# Mutating a minibinder against a ribosome hibernation promoting factor

The target was ribosome hibernation promoting factor from a candidate division Zixibacteria bacterium.

Target sequence: MELRITGRRLDLTPEIKDYAETAVAGLDRFFDKIIDTHLILEVEKHRMRAELSVSVHGQQLIAHAETDDLYISIDDVVDKMQRQLKKYNAKMKDYRGMTDEEKKNLAMKLTEEIRENQDQL

Starting binder: SEKERIEAELARLKKQRDFYLNKQKRYLAQIKEAIEDGSSGDYEAFAYLNADHDYHKDLFDKAAKKIKKLEAKLAQ

All structures and outcomes here are a model's predictions, and none has been checked by experiment.

Round 1. Tyr48His/Phe60Ile changed two aromatic residues on the binder's second helix. Tyr48 had rested against the target's His57 and Met92, and Phe60 against its Asn117. The pair was predicted to impair binding severely. The variant could not be placed reliably on the target, and either mutation could have been responsible.

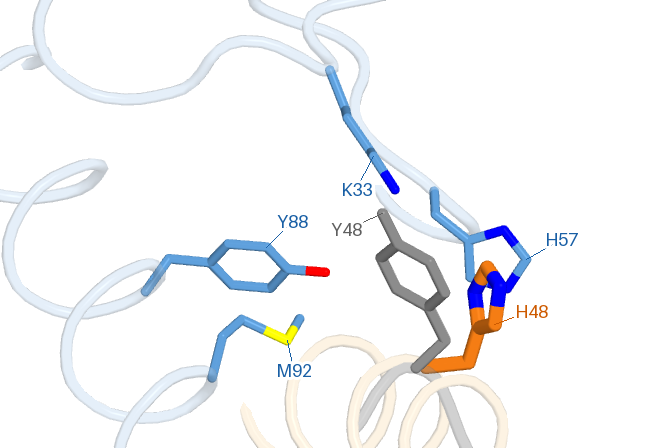
Tyr48His overlaid on the starting pose near target His57, Tyr88 and Met92, with the old side chain gray, the new one orange and the target's residues blue. Each close-up shows one of several predicted models, with close polar atoms joined by dashes; the text counts only contacts that most of the models share.

Round 2. Arg17Ile/Phe60Gln replaced the binder residues touching the target's Leu121 and Asn117, respectively. This was expected to hurt badly. No dependable pose emerged, perhaps because two contacts at the same end of the interface were disturbed together.

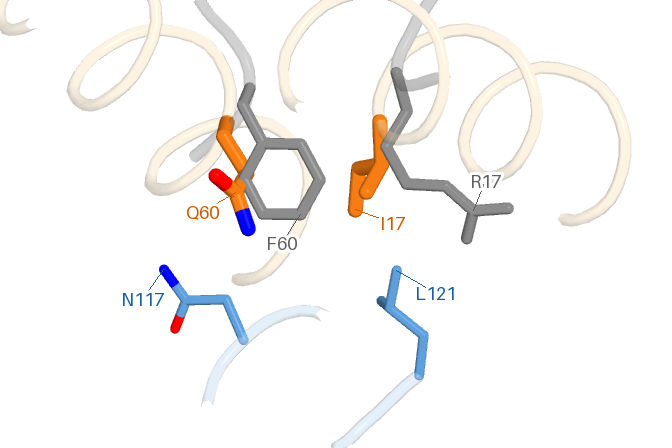
Arg17Ile and Phe60Gln with target Asn117 and Leu121.

Round 3. Leu28Lys/Ile35Gln altered the first helix, where Leu28 had nestled among the target's Leu110, Thr111 and Ile114, and Ile35 had lain against its Lys103 and Lys104. Predicted binding was far poorer, with no convincing pose. Trading two hydrophobic side chains for polar ones probably weakened the packing.

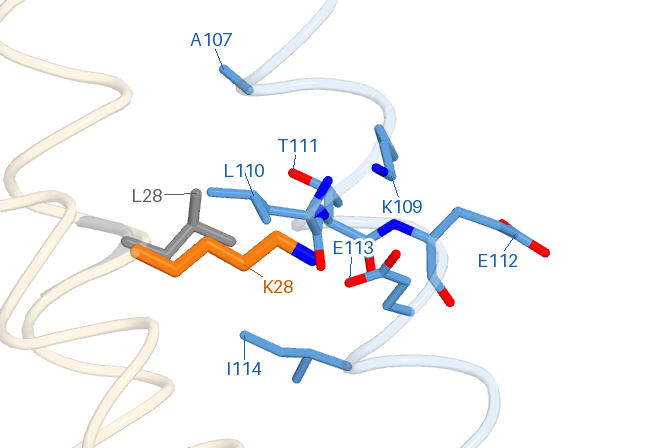
Leu28Lys overlaid on the starting pose near target Leu110, Thr111 and Ile114.

Round 4. In Tyr55Asn/Phe60Tyr, the original residues had contacted the target's Gln59 and Asn117, respectively. The combination was expected to hurt a great deal. Its placement was uncertain, and the loss of one ring could not be separated from the addition of a hydroxyl to the other.

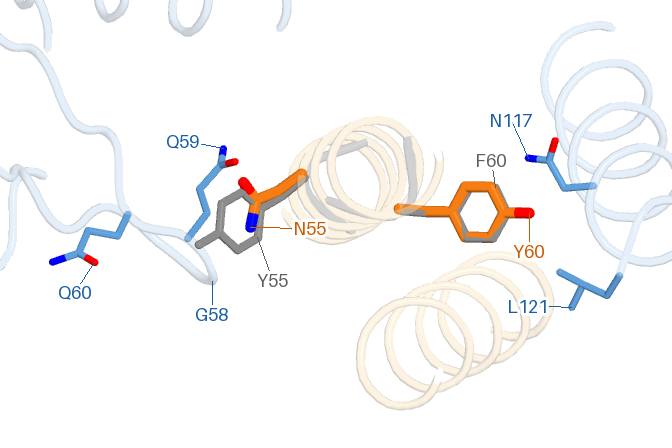
Tyr55Asn and Phe60Tyr overlaid on the starting pose near target Gln59 and Asn117.

Round 5. Tyr43Gln/Phe46Val removed one ring lying against the target's Arg96 and another touching its Tyr95 and Lys103. The mutations were predicted to impair binding. The pose was unreliable, though less aromatic surface to bury was a plausible cause.

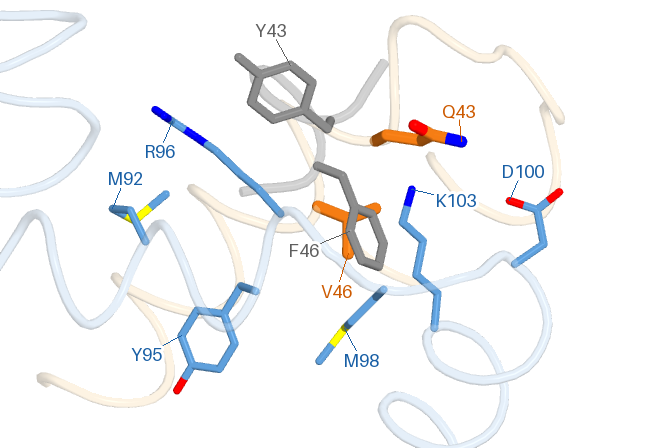
Tyr43Gln and Phe46Val with target Tyr95, Arg96 and Lys103.

Round 6. Leu28Glu changed only the leucine that met the target's Leu110, Thr111 and Ile114. It was expected to hurt, and it gave no trustworthy pose. As the lysine in round 3 had also suggested, this largely hydrophobic patch seemed a poor home for a charge.

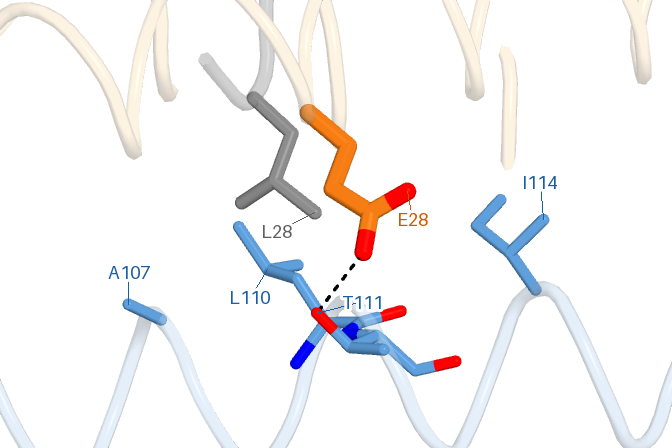
Leu28Glu with target Leu110, Thr111 and Ile114.

Round 7. Phe60Lys replaced the ring beside the target's Asn117. The model predicted weaker binding. The lysine only grazed Asn117, and the binder's Lys25 lost its hydrogen bond to target Gln118. Phenylalanine may have provided a flat, nonpolar surface that steadied this end of the interface.

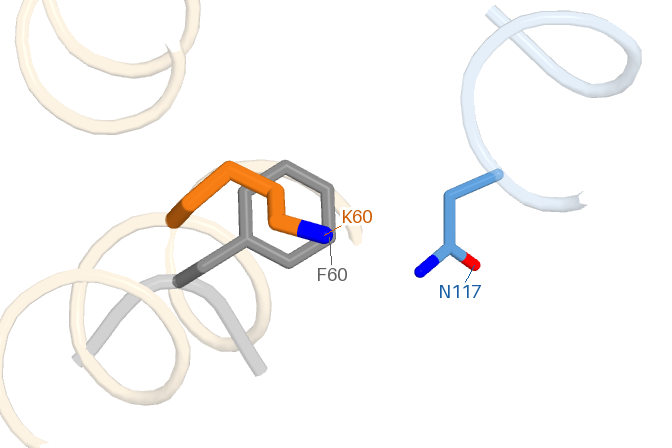
Phe60Lys with target Asn117.

Round 8. Leu21Ser/Ala47Gly trimmed two side chains. Leu21 had touched the target's Gln118, and Ala47 its Met92 and Tyr95. Together they were expected to hurt. The binder's position became uncertain, possibly because both mutations removed nonpolar surface and introduced residues less suited to a helix.

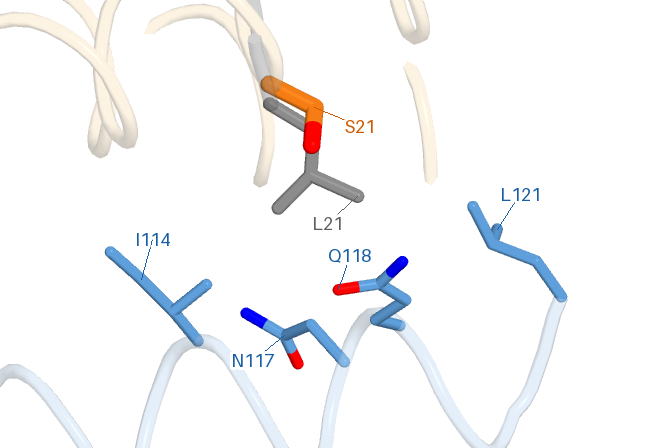
Leu21Ser overlaid on the starting pose near target Ile114, Gln118 and Leu121.

Round 9. Tyr43Lys/Tyr48Arg exchanged the tyrosine against the target's Arg96 and the one against its His57 and Met92. This was predicted to improve binding, and the variant became the running best. Arg48 kept both contacts, while Lys43 hardly reached Arg96. That target arginine gained a salt bridge with the binder's Glu44 and a contact with its Ala47, although a few contacts elsewhere were lost. The new pairing may have helped, but neither mutation could be credited alone.

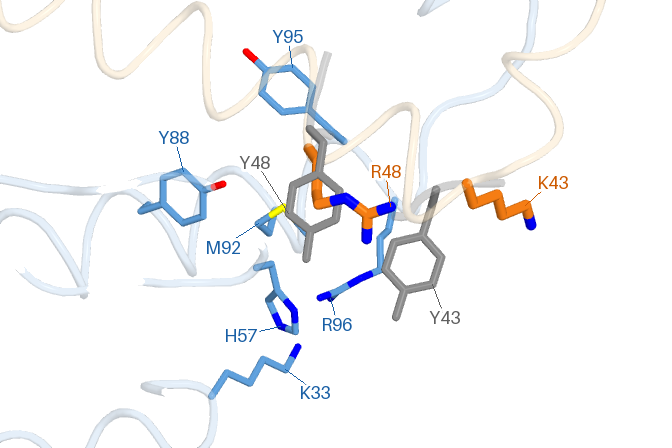
Tyr43Lys and Tyr48Arg with target His57, Met92 and Arg96.

Round 10. His53Tyr enlarged a ring that sat against the target's Leu110. It was expected to make little difference and was not kept. The tyrosine also reached target Ile114 and hydrogen-bonded to Glu113, which formed a salt bridge with the binder's Lys57. Why these additions brought no gain was unclear.

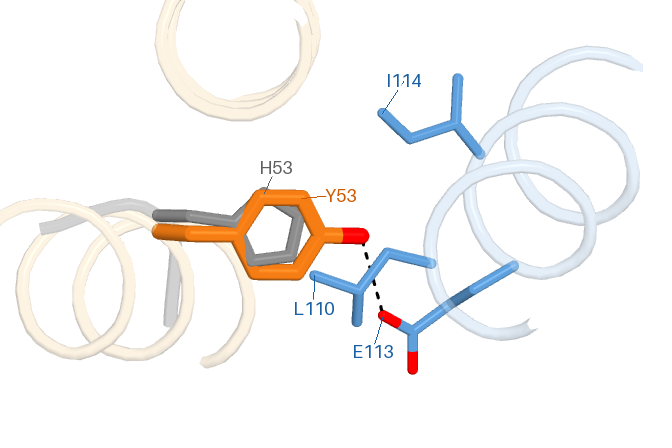
His53Tyr with target Leu110, Glu113 and Ile114.

Round 11. Asn50Val/Lys57Arg changed an asparagine touching the target's Tyr95 and a lysine just brushing its Glu113. The pair was expected to help, and both mutations entered the running best. Val50 touched target Tyr95 and Leu106, and Arg57 made a salt bridge with Glu113. A nonpolar residue probably suited those hydrophobic neighbors better than asparagine, though the two effects were not separated.

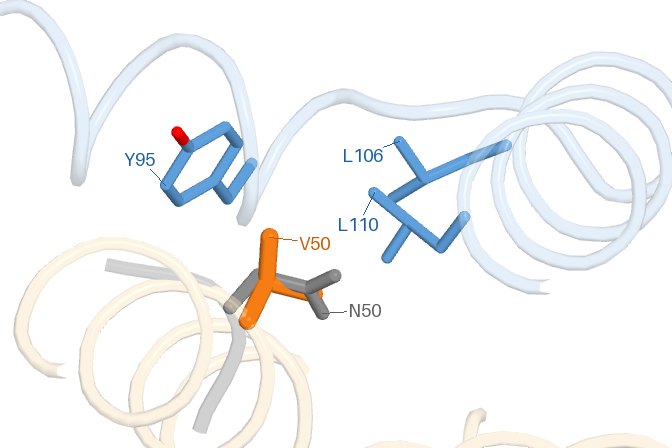
Asn50Val with target Tyr95, Leu106 and Leu110.

Round 12. Arg48Pro replaced an arginine that now contacted only the target's His57. It was predicted to impair binding. Proline touched both His57 and Met92, but the binder's Ser40 lost its hold on target Lys103, and its Lys43 left target Arg96. Proline cannot donate a backbone hydrogen bond, so it may have distorted the helix and shifted the preceding loop.

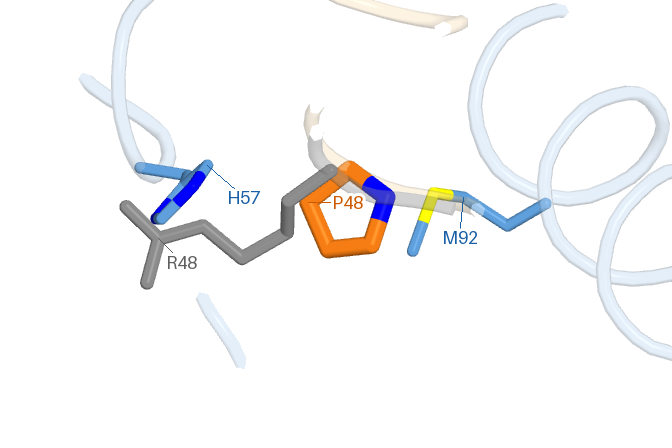
Arg48Pro with target His57 and Met92.

Round 13. Asp18Tyr altered a residue on the fringe of the target's Leu121. Predicted binding stayed about the same, as did the running best. The tyrosine was just as peripheral, which probably explained the result, although the binder's Leu21 gained contacts with target Asn117 and Leu121.

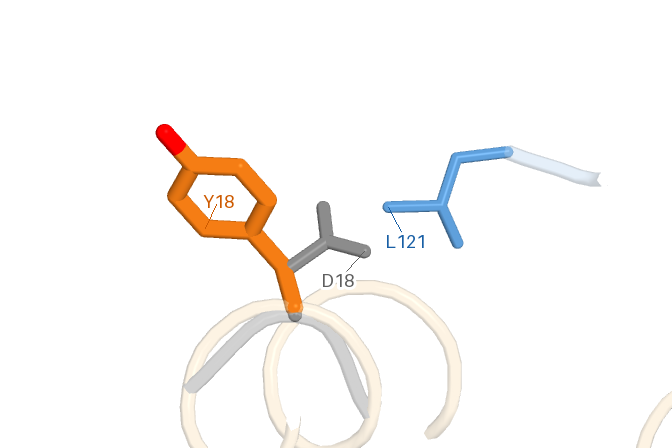
Asp18Tyr with target Leu121.

Round 14. Ala47Gly, this time alone, removed the methyl group tucked against the target's Met92, Tyr95 and Arg96. The mutation was expected to hurt. Glycine made only faint contact with all three. The likely costs were an unfilled space and a more flexible helix, which may also have contributed in round 8.

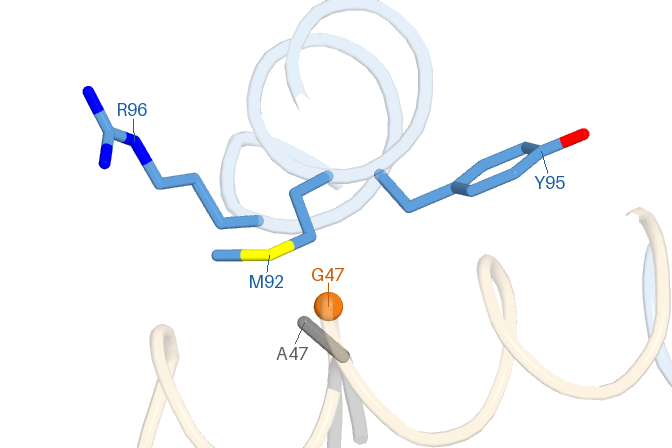
Ala47Gly with target Met92, Tyr95 and Arg96.

Round 15. Lys43Pro/Arg57Lys changed the lysine resting on the target's Arg96 and the arginine paired with its Glu113. They were expected neither to help nor to hurt and were set aside. Both new residues scarcely touched those partners. Unless the effects canceled, the salt bridge mattered little, which pointed tentatively to position 50 as the source of the gain in round 11.

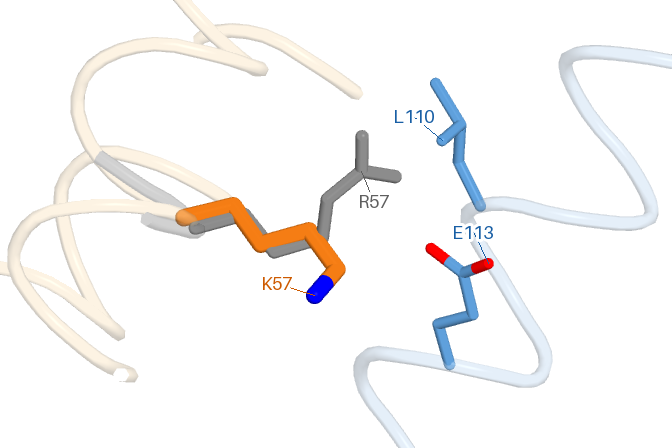
Arg57Lys with target Leu110 and Glu113.

Round 16. Lys43Arg/Asp54Glu preserved both charges. Lys43 had touched the target's Arg96, and Asp54 had hydrogen-bonded to its Tyr95. With predicted binding essentially unchanged, the running best stood. Arg43 and Glu54 retained those contacts, and Glu54 added a salt bridge to target Lys91. Similar chemistry seemed to serve about equally well.

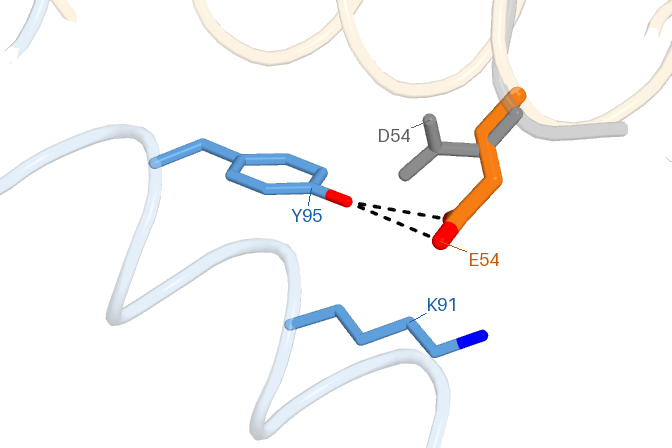
Asp54Glu with target Lys91 and Tyr95.

Round 17. Leu21Lys/Glu44Asp replaced a leucine against the target's Gln118 and a glutamate that bridged to its Lys33 and Arg96. This was predicted to impair binding. The shorter Asp44 kept only the Arg96 bridge. Lys21 touched target Gln118 and Leu121, but the binder's Gln24 lost contact with target Ile114, and its Lys25 lost the hydrogen bond to Gln118. Either region could have accounted for the decline.

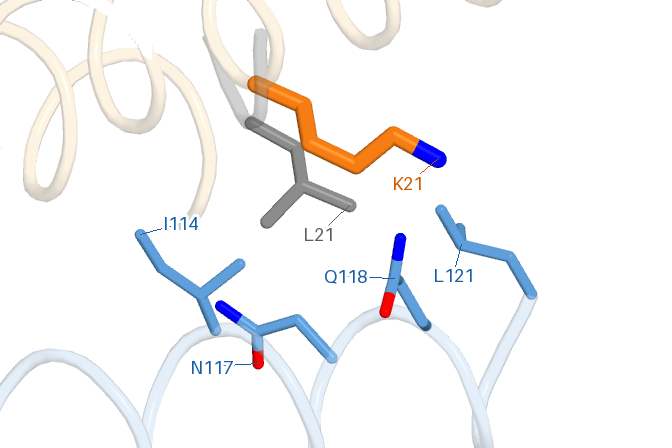
Leu21Lys with target Ile114, Gln118 and Leu121.

Round 18. Val50Ala shrank the side chain lying against the target's Tyr95 and Leu106. It was predicted to improve binding and joined the running best. Ala50 still touched Tyr95, while the binder's Phe46 now reached Leu106 and its Arg48 regained target Met92. Alanine may have kept valine's nonpolar character while leaving its neighbors more room, and it also favors helices more than valine or asparagine does.

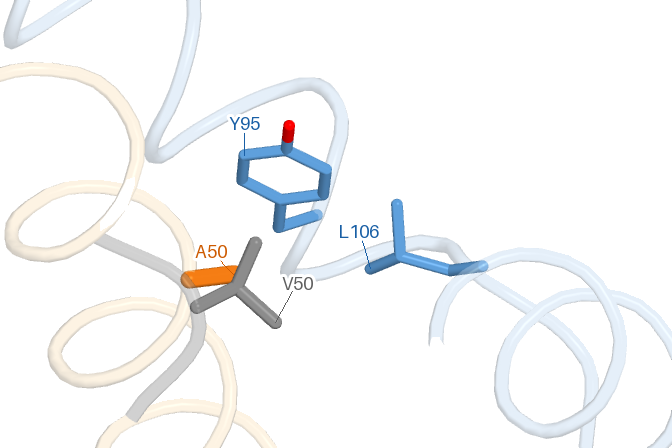
Val50Ala with target Tyr95 and Leu106.

Round 19. Asp54Lys reversed the charge of a residue that by now formed a salt bridge with the target's Lys91 and a hydrogen bond with its Tyr95. The reversal was expected to hurt. Lys54 still touched Lys91 but made neither bond. Since aspartate and glutamate had both been tolerated, this site probably preferred an acid to a second positive charge.

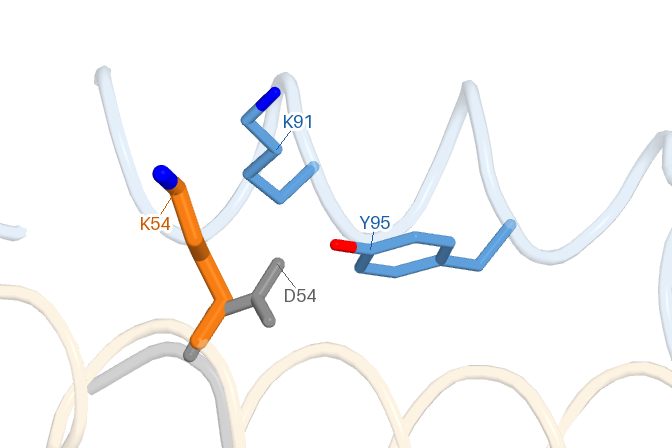
Asp54Lys with target Lys91 and Tyr95.

The best design overall came from round 18. It differed from the start by Tyr43Lys/Tyr48Arg/Asn50Ala/Lys57Arg, had a confidently modelled interface and was predicted to bind far better.

Final binder: SEKERIEAELARLKKQRDFYLNKQKRYLAQIKEAIEDGSSGDKEAFARLAADHDYHRDLFDKAAKKIKKLEAKLAQ

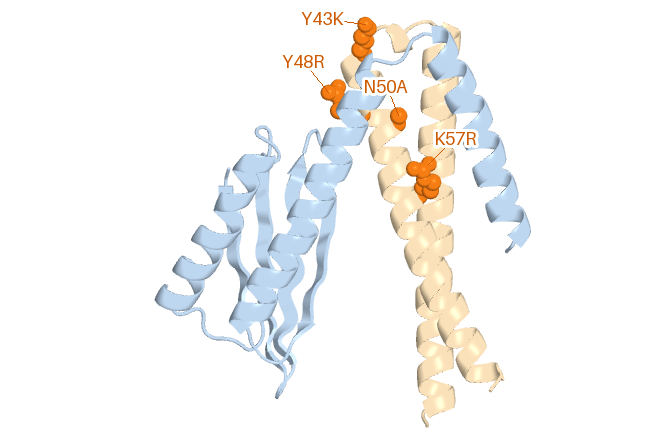
The final complex, with the target pale blue, the binder pale orange and the side chains that differ from the start shown as orange spheres.

Against this target, the predictions favored nonpolar packing supported by well-placed charges. The clearest preferences, from single mutations, were for binder Leu28 against target Leu110, Thr111 and Ile114, Phe60 against Asn117, small alanines at 47 and 50 against Tyr95, and an acid at 54 facing Lys91 and Tyr95. The case for keeping binder Leu21, Ile35, Glu44, Phe46 and Tyr55, and for arginine at 48, rested mostly on paired mutations and was less certain. Binder positions 18, 43, 53 and 57 appeared more forgiving.

The predictions argued against a charge at binder position 28, glycine at 47, proline at 48, and lysine at 54 or 60. They also gave little reason to add contacts for their own sake, since tyrosine at 53 touched more of the target without benefit, while the smaller side chain at 50 improved predicted binding.